Student: How does a binder grip a site where oily leucines and a phenylalanine sit among charged side chains? The target is a DUF7803 domain-containing protein from Mesangiospermae.

Target: MDVDSQPTMEETILVGDDLMMGLPSPVIPQEIASHVLQGVDLCDGILRNLFLCLQINDIEPFCQDELALYRQCAEKRDKELRQRLQDSERKLGLSMPLDQAKERAGQLESEVTSLERRLILASGIEGIEGFRQRWSLHGRLTDTKRRLESLKLGMENRKEDEPSKSPTRKRWFFW

Starting minibinder: MVTIEEIIELLEEILNSDDSKEEAKKKIKKIMEKLISFPKFQFDEVIKLMLDMLTAPPEDIKKKIREAIEILKEILQ

Structure prediction before any mutation:
Amino acid sequence: MDVDSQPTMEETILVGDDLMMGLPSPVIPQEIASHVLQGVDLCDGILRNLFLCLQINDIEPFCQDELALYRQCAEKRDKELRQRLQDSERKLGLSMPLDQAKERAGQLESEVTSLERRLILASGIEGIEGFRQRWSLHGRLTDTKRRLESLKLGMENRKEDEPSKSPTRKRWFFW
Amino acid sequence: MVTIEEIIELLEEILNSDDSKEEAKKKIKKIMEKLISFPKFQFDEVIKLMLDMLTAPPEDIKKKIREAIEILKEILQ
């Protein structure tokens, strides 16, 4: 009977802080939420099981399987949601009326600027609280930039609007 | 039906009380029960933060509650 070394139970105890060390979950805009969320495993059952475990038990040392399952499920879920977010923005850029797509792009650019400003302000906060805030803001900034890029890619791919060959570029009169 | 404003009010109650660690944890678990009735994904970050509160030292619980309130206020906007 060959038992290799096994980690101790205490070294594998998961706490809520372990869940916070990953990338924050993406923010899903309300107007595309139904499309982005449809058919995705949102970990509802695992979360319910974890909560039921916590009702009966203190979190240490209990509910560790439920925590591990939730962490694993949430990582998989968030990868899929991010892909769907980008796909949805690209489709909006392709199919939405162009003036509305440009307005949406302006809104996303404004949000990027706001998040960049908040990230600079968070750089002055010390300790674990400051690290968590910067990590969360960085995640949101990255996601928002990718949404903007996807929207613009969709807008650039609107080739149905060109007649057959593009005319020469219009001259711009300064006055 | 529970609103985000009611969740914020419950969290602020914990901030303004002199609850023991055990009393605060009981209130946090009740708030988590109310959050289950929402679309859970929109509140996933708050849920993770509240799970973290259950193992946090008493001096850190109120800091984490303030974080949760800020996230919830952003969702309201």

Tutor: It has to cover nonpolar surface without stranding charges away from water. All structures and binding effects here are computed, not measured.

Student: The first candidate has E45A and D52S. Binder Glu45 grazes target Met20 and Pro24; binder Asp52 hydrogen-bonds to target Asp17's backbone, near its like charge. I claim this binds better. Agree?

Tutor: Disagree; it's predicted about equal, so the start remains the working design. Ala45 makes no steady contact. Ser52 sheds both repulsion and hydrogen bond, which may cancel.

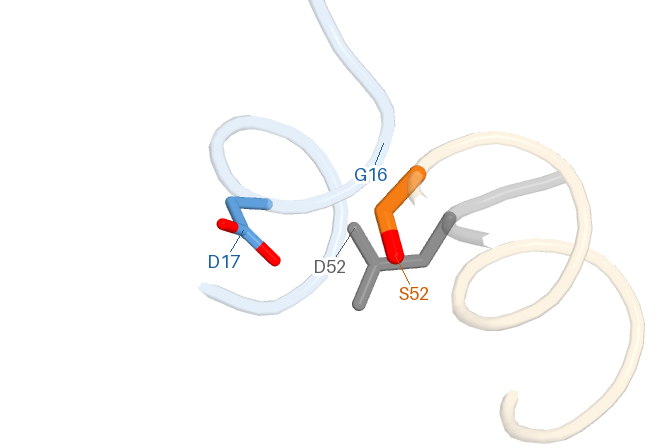
D52S beside target Gly16 and Asp17, with old side chains gray, new ones orange and target residues blue. The close-ups each come from a single predicted structure, whose polar contacts are dashed; a bond that most other predictions lack is treated as absent in the text.

Student: Rate Q42H with E45M. Binder Gln42 has no steady contact, and Glu45 only that glancing one.

Tutor: Harmful, most likely. The candidate has no reliable modelled placement, and the old contacts don't explain why.

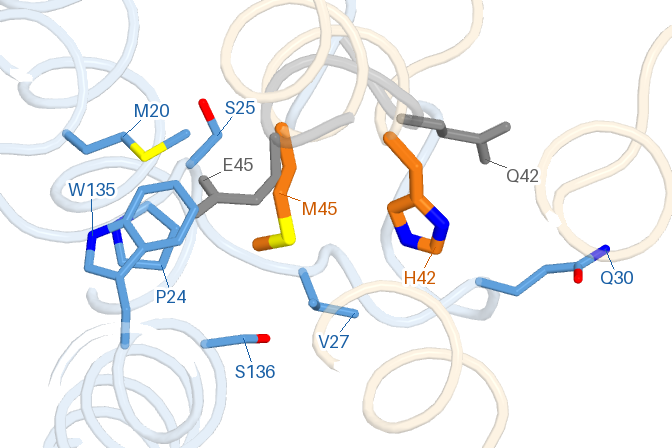
Q42H and E45M near target Met20, Pro24 and Ser25.

Student: Binder Lys40 has no steady partner; Phe41 nestles among target Ser25, Pro26, Ile28, Leu37, Arg77 and Leu81. With only K40L and F41Y, would binding stay the same?

Tutor: No, it's predicted to increase greatly, and this becomes the working design. Leu40 lies against target Asp44, Leu47 and Arg48. Tyr41 keeps most of the pocket and hydrogen-bonds to target Pro26's backbone. Added burial and a polar anchor could both contribute.

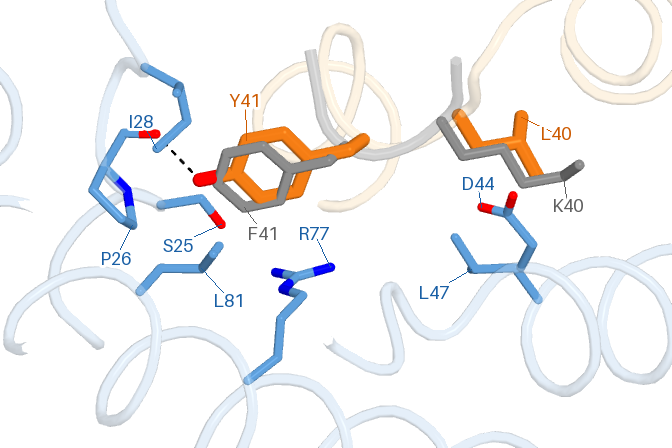
K40L and F41Y with target Pro26, Asp44, Leu47 and Arg77.

Student: Is I36Y with L40R worth synthesizing for tighter binding? Binder Ile36 rests on target Phe51, and Leu40 has those new contacts.

Tutor: No, it's predicted to bind far worse. Tyr36 hydrogen-bonds to target Asp44's backbone. Arg40 forms a salt bridge with that aspartate but approaches target Arg77, while binder Tyr41 loses its hydrogen bond. Repulsion may unsettle the loop.

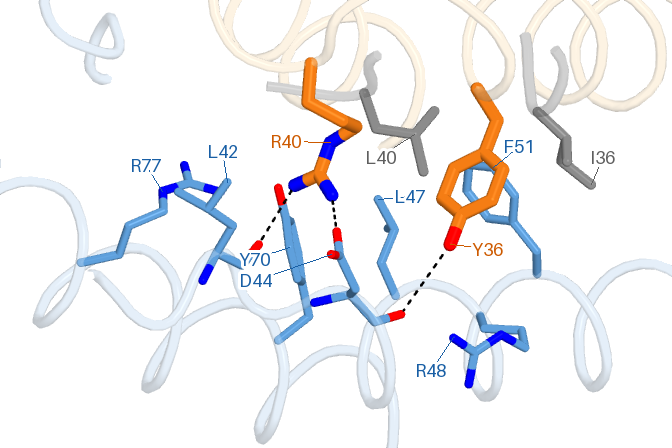
I36Y and L40R with target Asp44, Phe51 and Arg77.

Student: Would you expect E33M with D44S to help? Binder Glu33 skims target Gln55; binder Asp44 hydrogen-bonds to target Ser25 and Tyr70 and pairs with Arg77.

Tutor: Yes, it's predicted to help, and it becomes the working design. Met33 covers target Phe51, Leu52 and Gln55. Ser44 hardly reaches the old partners, but binder Glu45 now meets target Pro24 and Ser25's backbone. Nonpolar coverage may help, as may burying less charge.

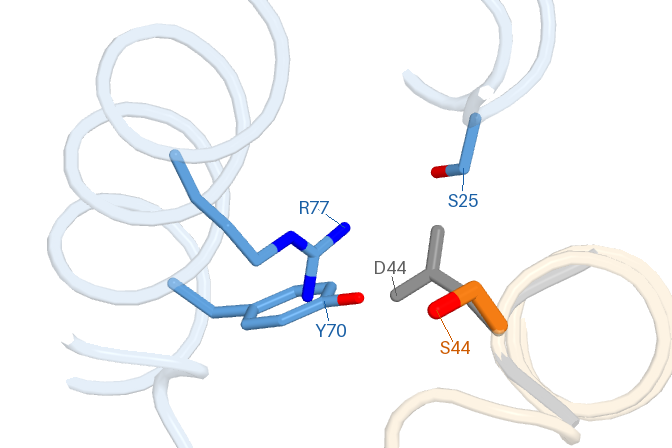
D44S with target Ser25, Tyr70 and Arg77.

Student: Binder Met32 touches target Phe51 and Leu54; binder Lys48 touches target Met20. I claim M32Q with K48D binds better.

Tutor: Disagree; the prediction is far worse. Gln32 keeps only Phe51, Asp48 shifts to target Met21, and binder Glu45 loses its hold. A short acid probably replaces lysine's long, positively tipped chain poorly.

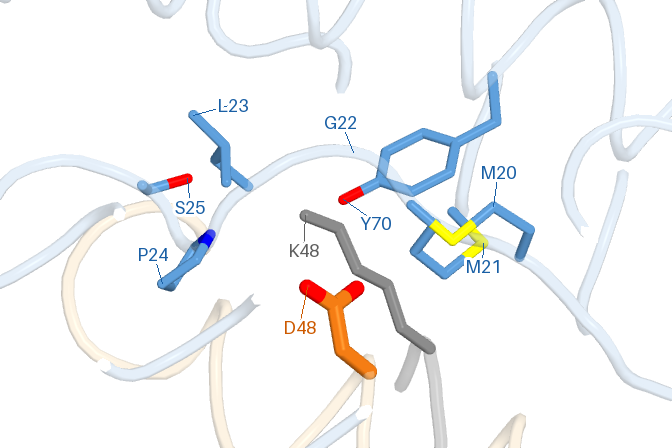
K48D near target Met20, Met21 and Pro24.

Student: Rate M32Q with I36L. Binder Met32 sits as before, and Ile36 contacts target Arg48 and Phe51.

Tutor: Neutral, most likely, so the working design stays. Leu36 keeps both contacts, and Gln32 again loses target Leu54. That apparent tolerance points to K48D as the previous candidate's problem.

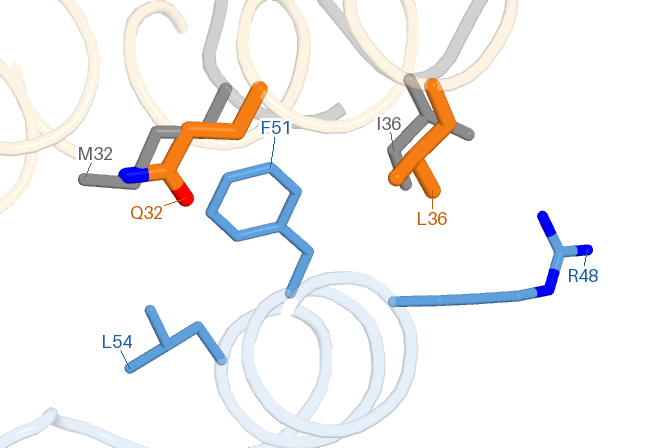
M32Q and I36L with target Arg48, Phe51 and Leu54.

Student: Binder Lys48 and Asp52 both touch target Met20, and Asp52 now pairs with target Arg132. Would K48D with D52E leave binding unchanged?

Tutor: No, it's predicted to fall sharply. No dependable bound arrangement emerges. Glu52 preserves the charge, so the reversal at binder position 48 is the likelier cause.

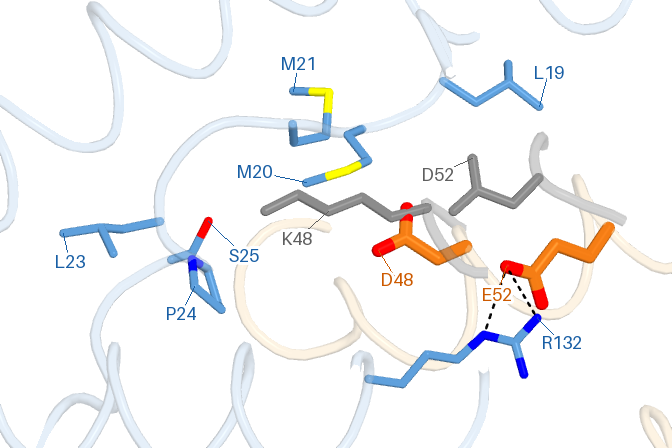
K48D and D52E near target Met20 and Arg132.

Student: Is K48D with L49I worth making? Binder Lys48 leans on target Met20, and Leu49 just brushes target Arg132.

Tutor: No, it's expected to bind far worse, again without a trustworthy placement. K48D is common to three large losses, perhaps because it brings an acid toward the target's acidic Asp17 region.

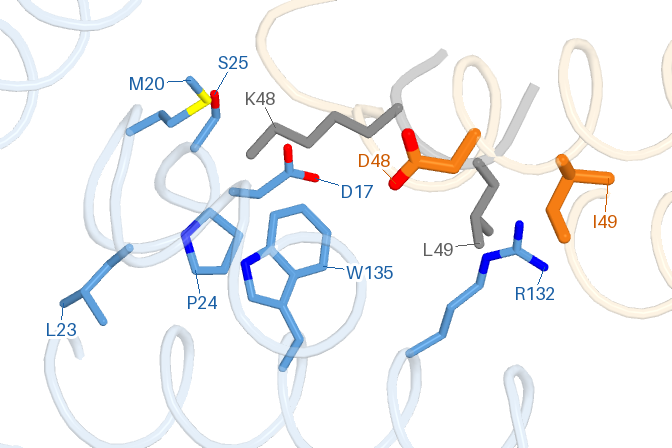
K48D and L49I near target Asp17, Met20 and Arg132.

Student: Should L51F with E74L help? Binder Leu51 meets target Leu50; binder Glu74 forms a salt bridge with target Arg140.

Tutor: No, it's predicted to hinder engagement greatly. The new phenylalanine touches target Met21, Leu47, Leu50, Phe51 and Leu54, while Leu74 finds no steady partner. The ring may crowd the site, or the lost charge pair may outweigh its packing.

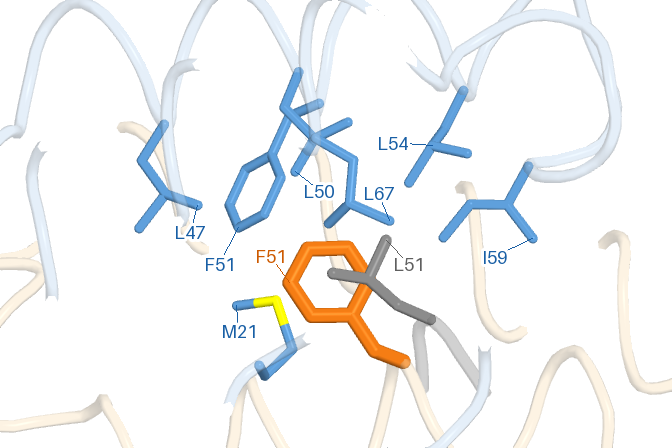
L51F among target Met21, Leu47, Leu50, Phe51 and Leu54.

Student: Binder Ile36 lies on target Arg48 and Phe51; Lys63 grazes target Glu129. I claim I36Y with K63E is better.

Tutor: Disagree; it's modelled as about equal and isn't carried forward. Tyr36 contacts target Arg48 and Leu52, with a backbone hydrogen bond to Arg48. Glu63 sits near target Glu129's like charge. Tyrosine seems tolerable, casting suspicion on the earlier L40R, though the background differs.

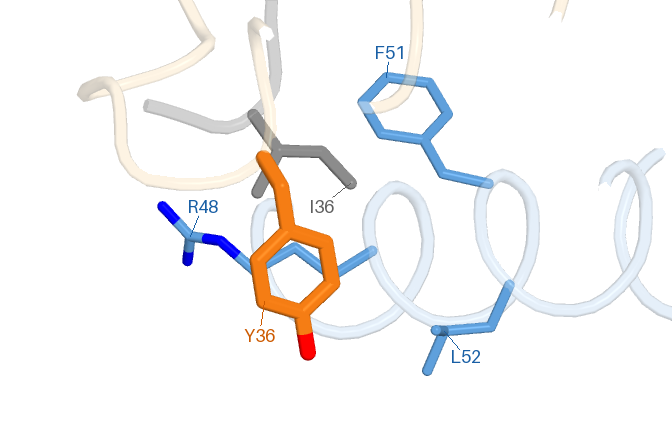
I36Y with target Arg48, Phe51 and Leu52.

Student: Rate I36V with Y41R. Binder Ile36 is as before; Tyr41 fills its pocket and bonds to target Pro26.

Tutor: Very harmful, most likely, with no convincing bound structure. Arginine would bring positive charge into a largely nonpolar pocket beside target Arg77, a plausible cause, though valine's part is unknown.

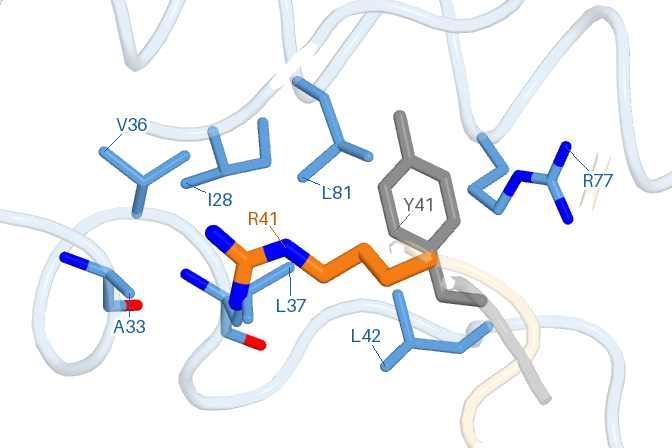
Y41R, laid onto the earlier design's pose, near target Ile28, Arg77 and Leu81.

Student: Would binding stay the same with M32W and K48Y? Binder Met32 covers target Phe51 and Leu54, and Lys48 covers target Met20.

Tutor: No, a large drop is predicted. Trp32 keeps both partners, and Tyr48 reaches target Leu19, Met20, Tyr70 and Trp135. But binder Glu45 leaves target Pro24 and Ser25, so the added bulk may displace that helix.

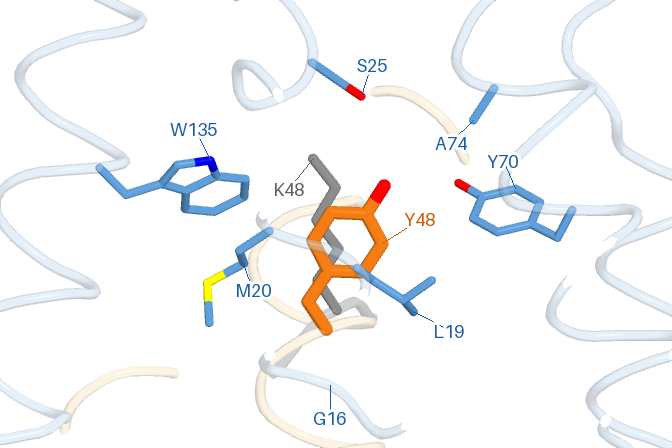
K48Y among target Leu19, Met20, Tyr70 and Trp135.

Student: Is Y41V with K48F worth synthesizing? Binder Tyr41 holds target Pro26's pocket, and Lys48 contacts target Met20.

Tutor: No, predicted binding is far weaker. Val41 retains only target Arg77 and Leu81, losing the hydrogen bond. Phe48 trades Met20 for target Leu19. An underfilled pocket and the missing lysine could each be responsible.

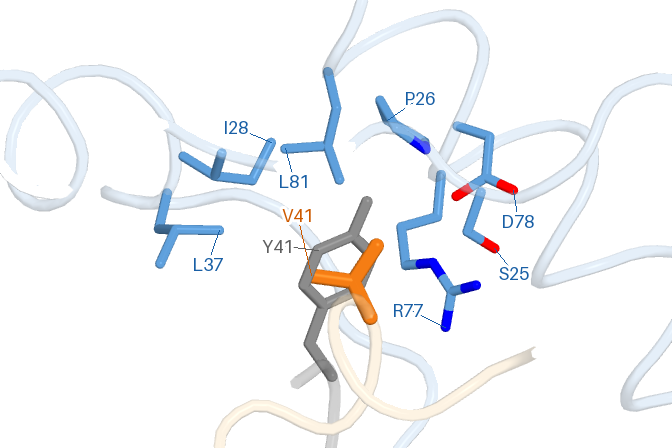
Y41V with target Pro26, Ile28, Arg77 and Leu81.

Student: Would K21N with E45D help? Binder Lys21 has no steady contact; Glu45 touches target Pro24 and hydrogen-bonds to Ser25's backbone.

Tutor: No, modelled engagement seems unaffected, so the working design stays. Asn21 also lacks a partner, and Asp45 keeps both interactions. Either acid apparently suffices.

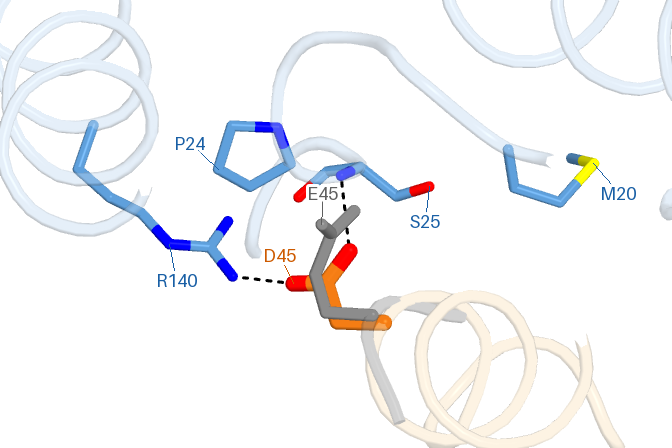
E45D with target Pro24 and Ser25.

Student: Binder Leu40 rests on target Asp44 and Leu47, and Glu45 holds target Pro24 and Ser25. I claim L40M with E45I binds better.

Tutor: Disagree; it's predicted to bind worse. Met40 keeps both contacts, but Ile45 only skims its neighbours, without the hydrogen bond. That loss is the likelier cause, although alanine seemed tolerated before this bond appeared.

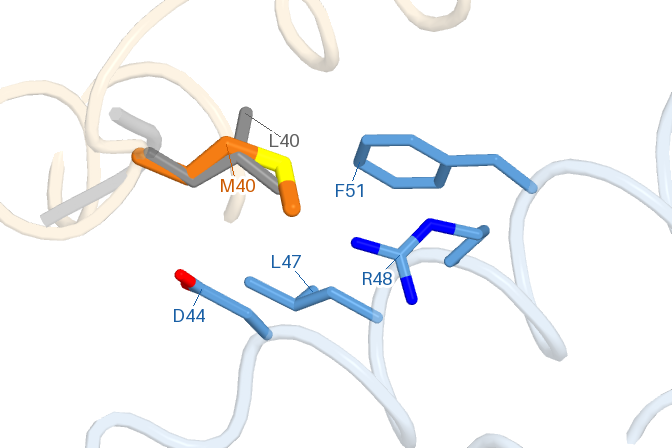
L40M with target Asp44, Leu47, Arg48 and Phe51.

Student: Which design is best overall?

Tutor: The one carrying E33M, K40L, F41Y and D44S, confidently modelled and predicted to bind far better than the start.

Final sequence: MVTIEEIIELLEEILNSDDSKEEAKKKIKKIMMKLISFPLYQFSEVIKLMLDMLTAPPEDIKKKIREAIEILKEILQ

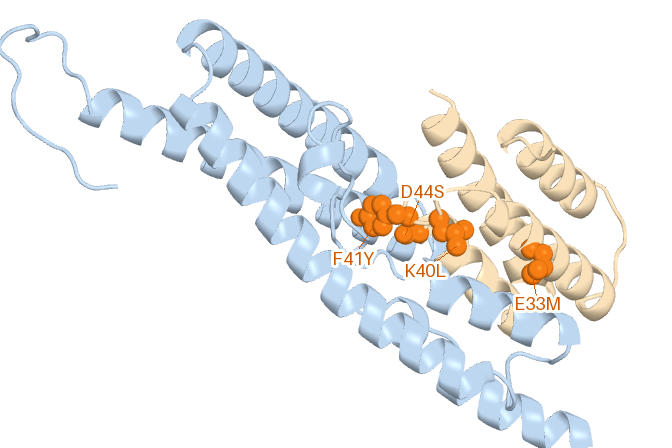
The final complex, target pale blue and binder pale orange, with changed side chains as orange spheres.

Student: So what does this target want?

Tutor: The predictions favor nonpolar coverage of the target's Leu47 to Leu54 stretch, using binder Met33, Leu40, Ile47 and Leu51, with some freedom at 32 and 36. They favor binder Tyr41, whose ring fills the pocket by target Pro26, with a hydrogen bond to that backbone.

On the binder's polar side, they favor a small serine at 44, an acid at 45 and lysine at 48. The best design also pairs binder Lys29, Asp52 and Glu74 with target Asp58, Arg132 and Arg140.

They disfavor arginine at binder 40 or 41, valine at 41, acids or rings at 48, long or bulky nonpolar residues at 45, and L51F with E74L. Edits came in pairs, so each assignment is an inference, but extra contacts alone don't guarantee better predicted binding.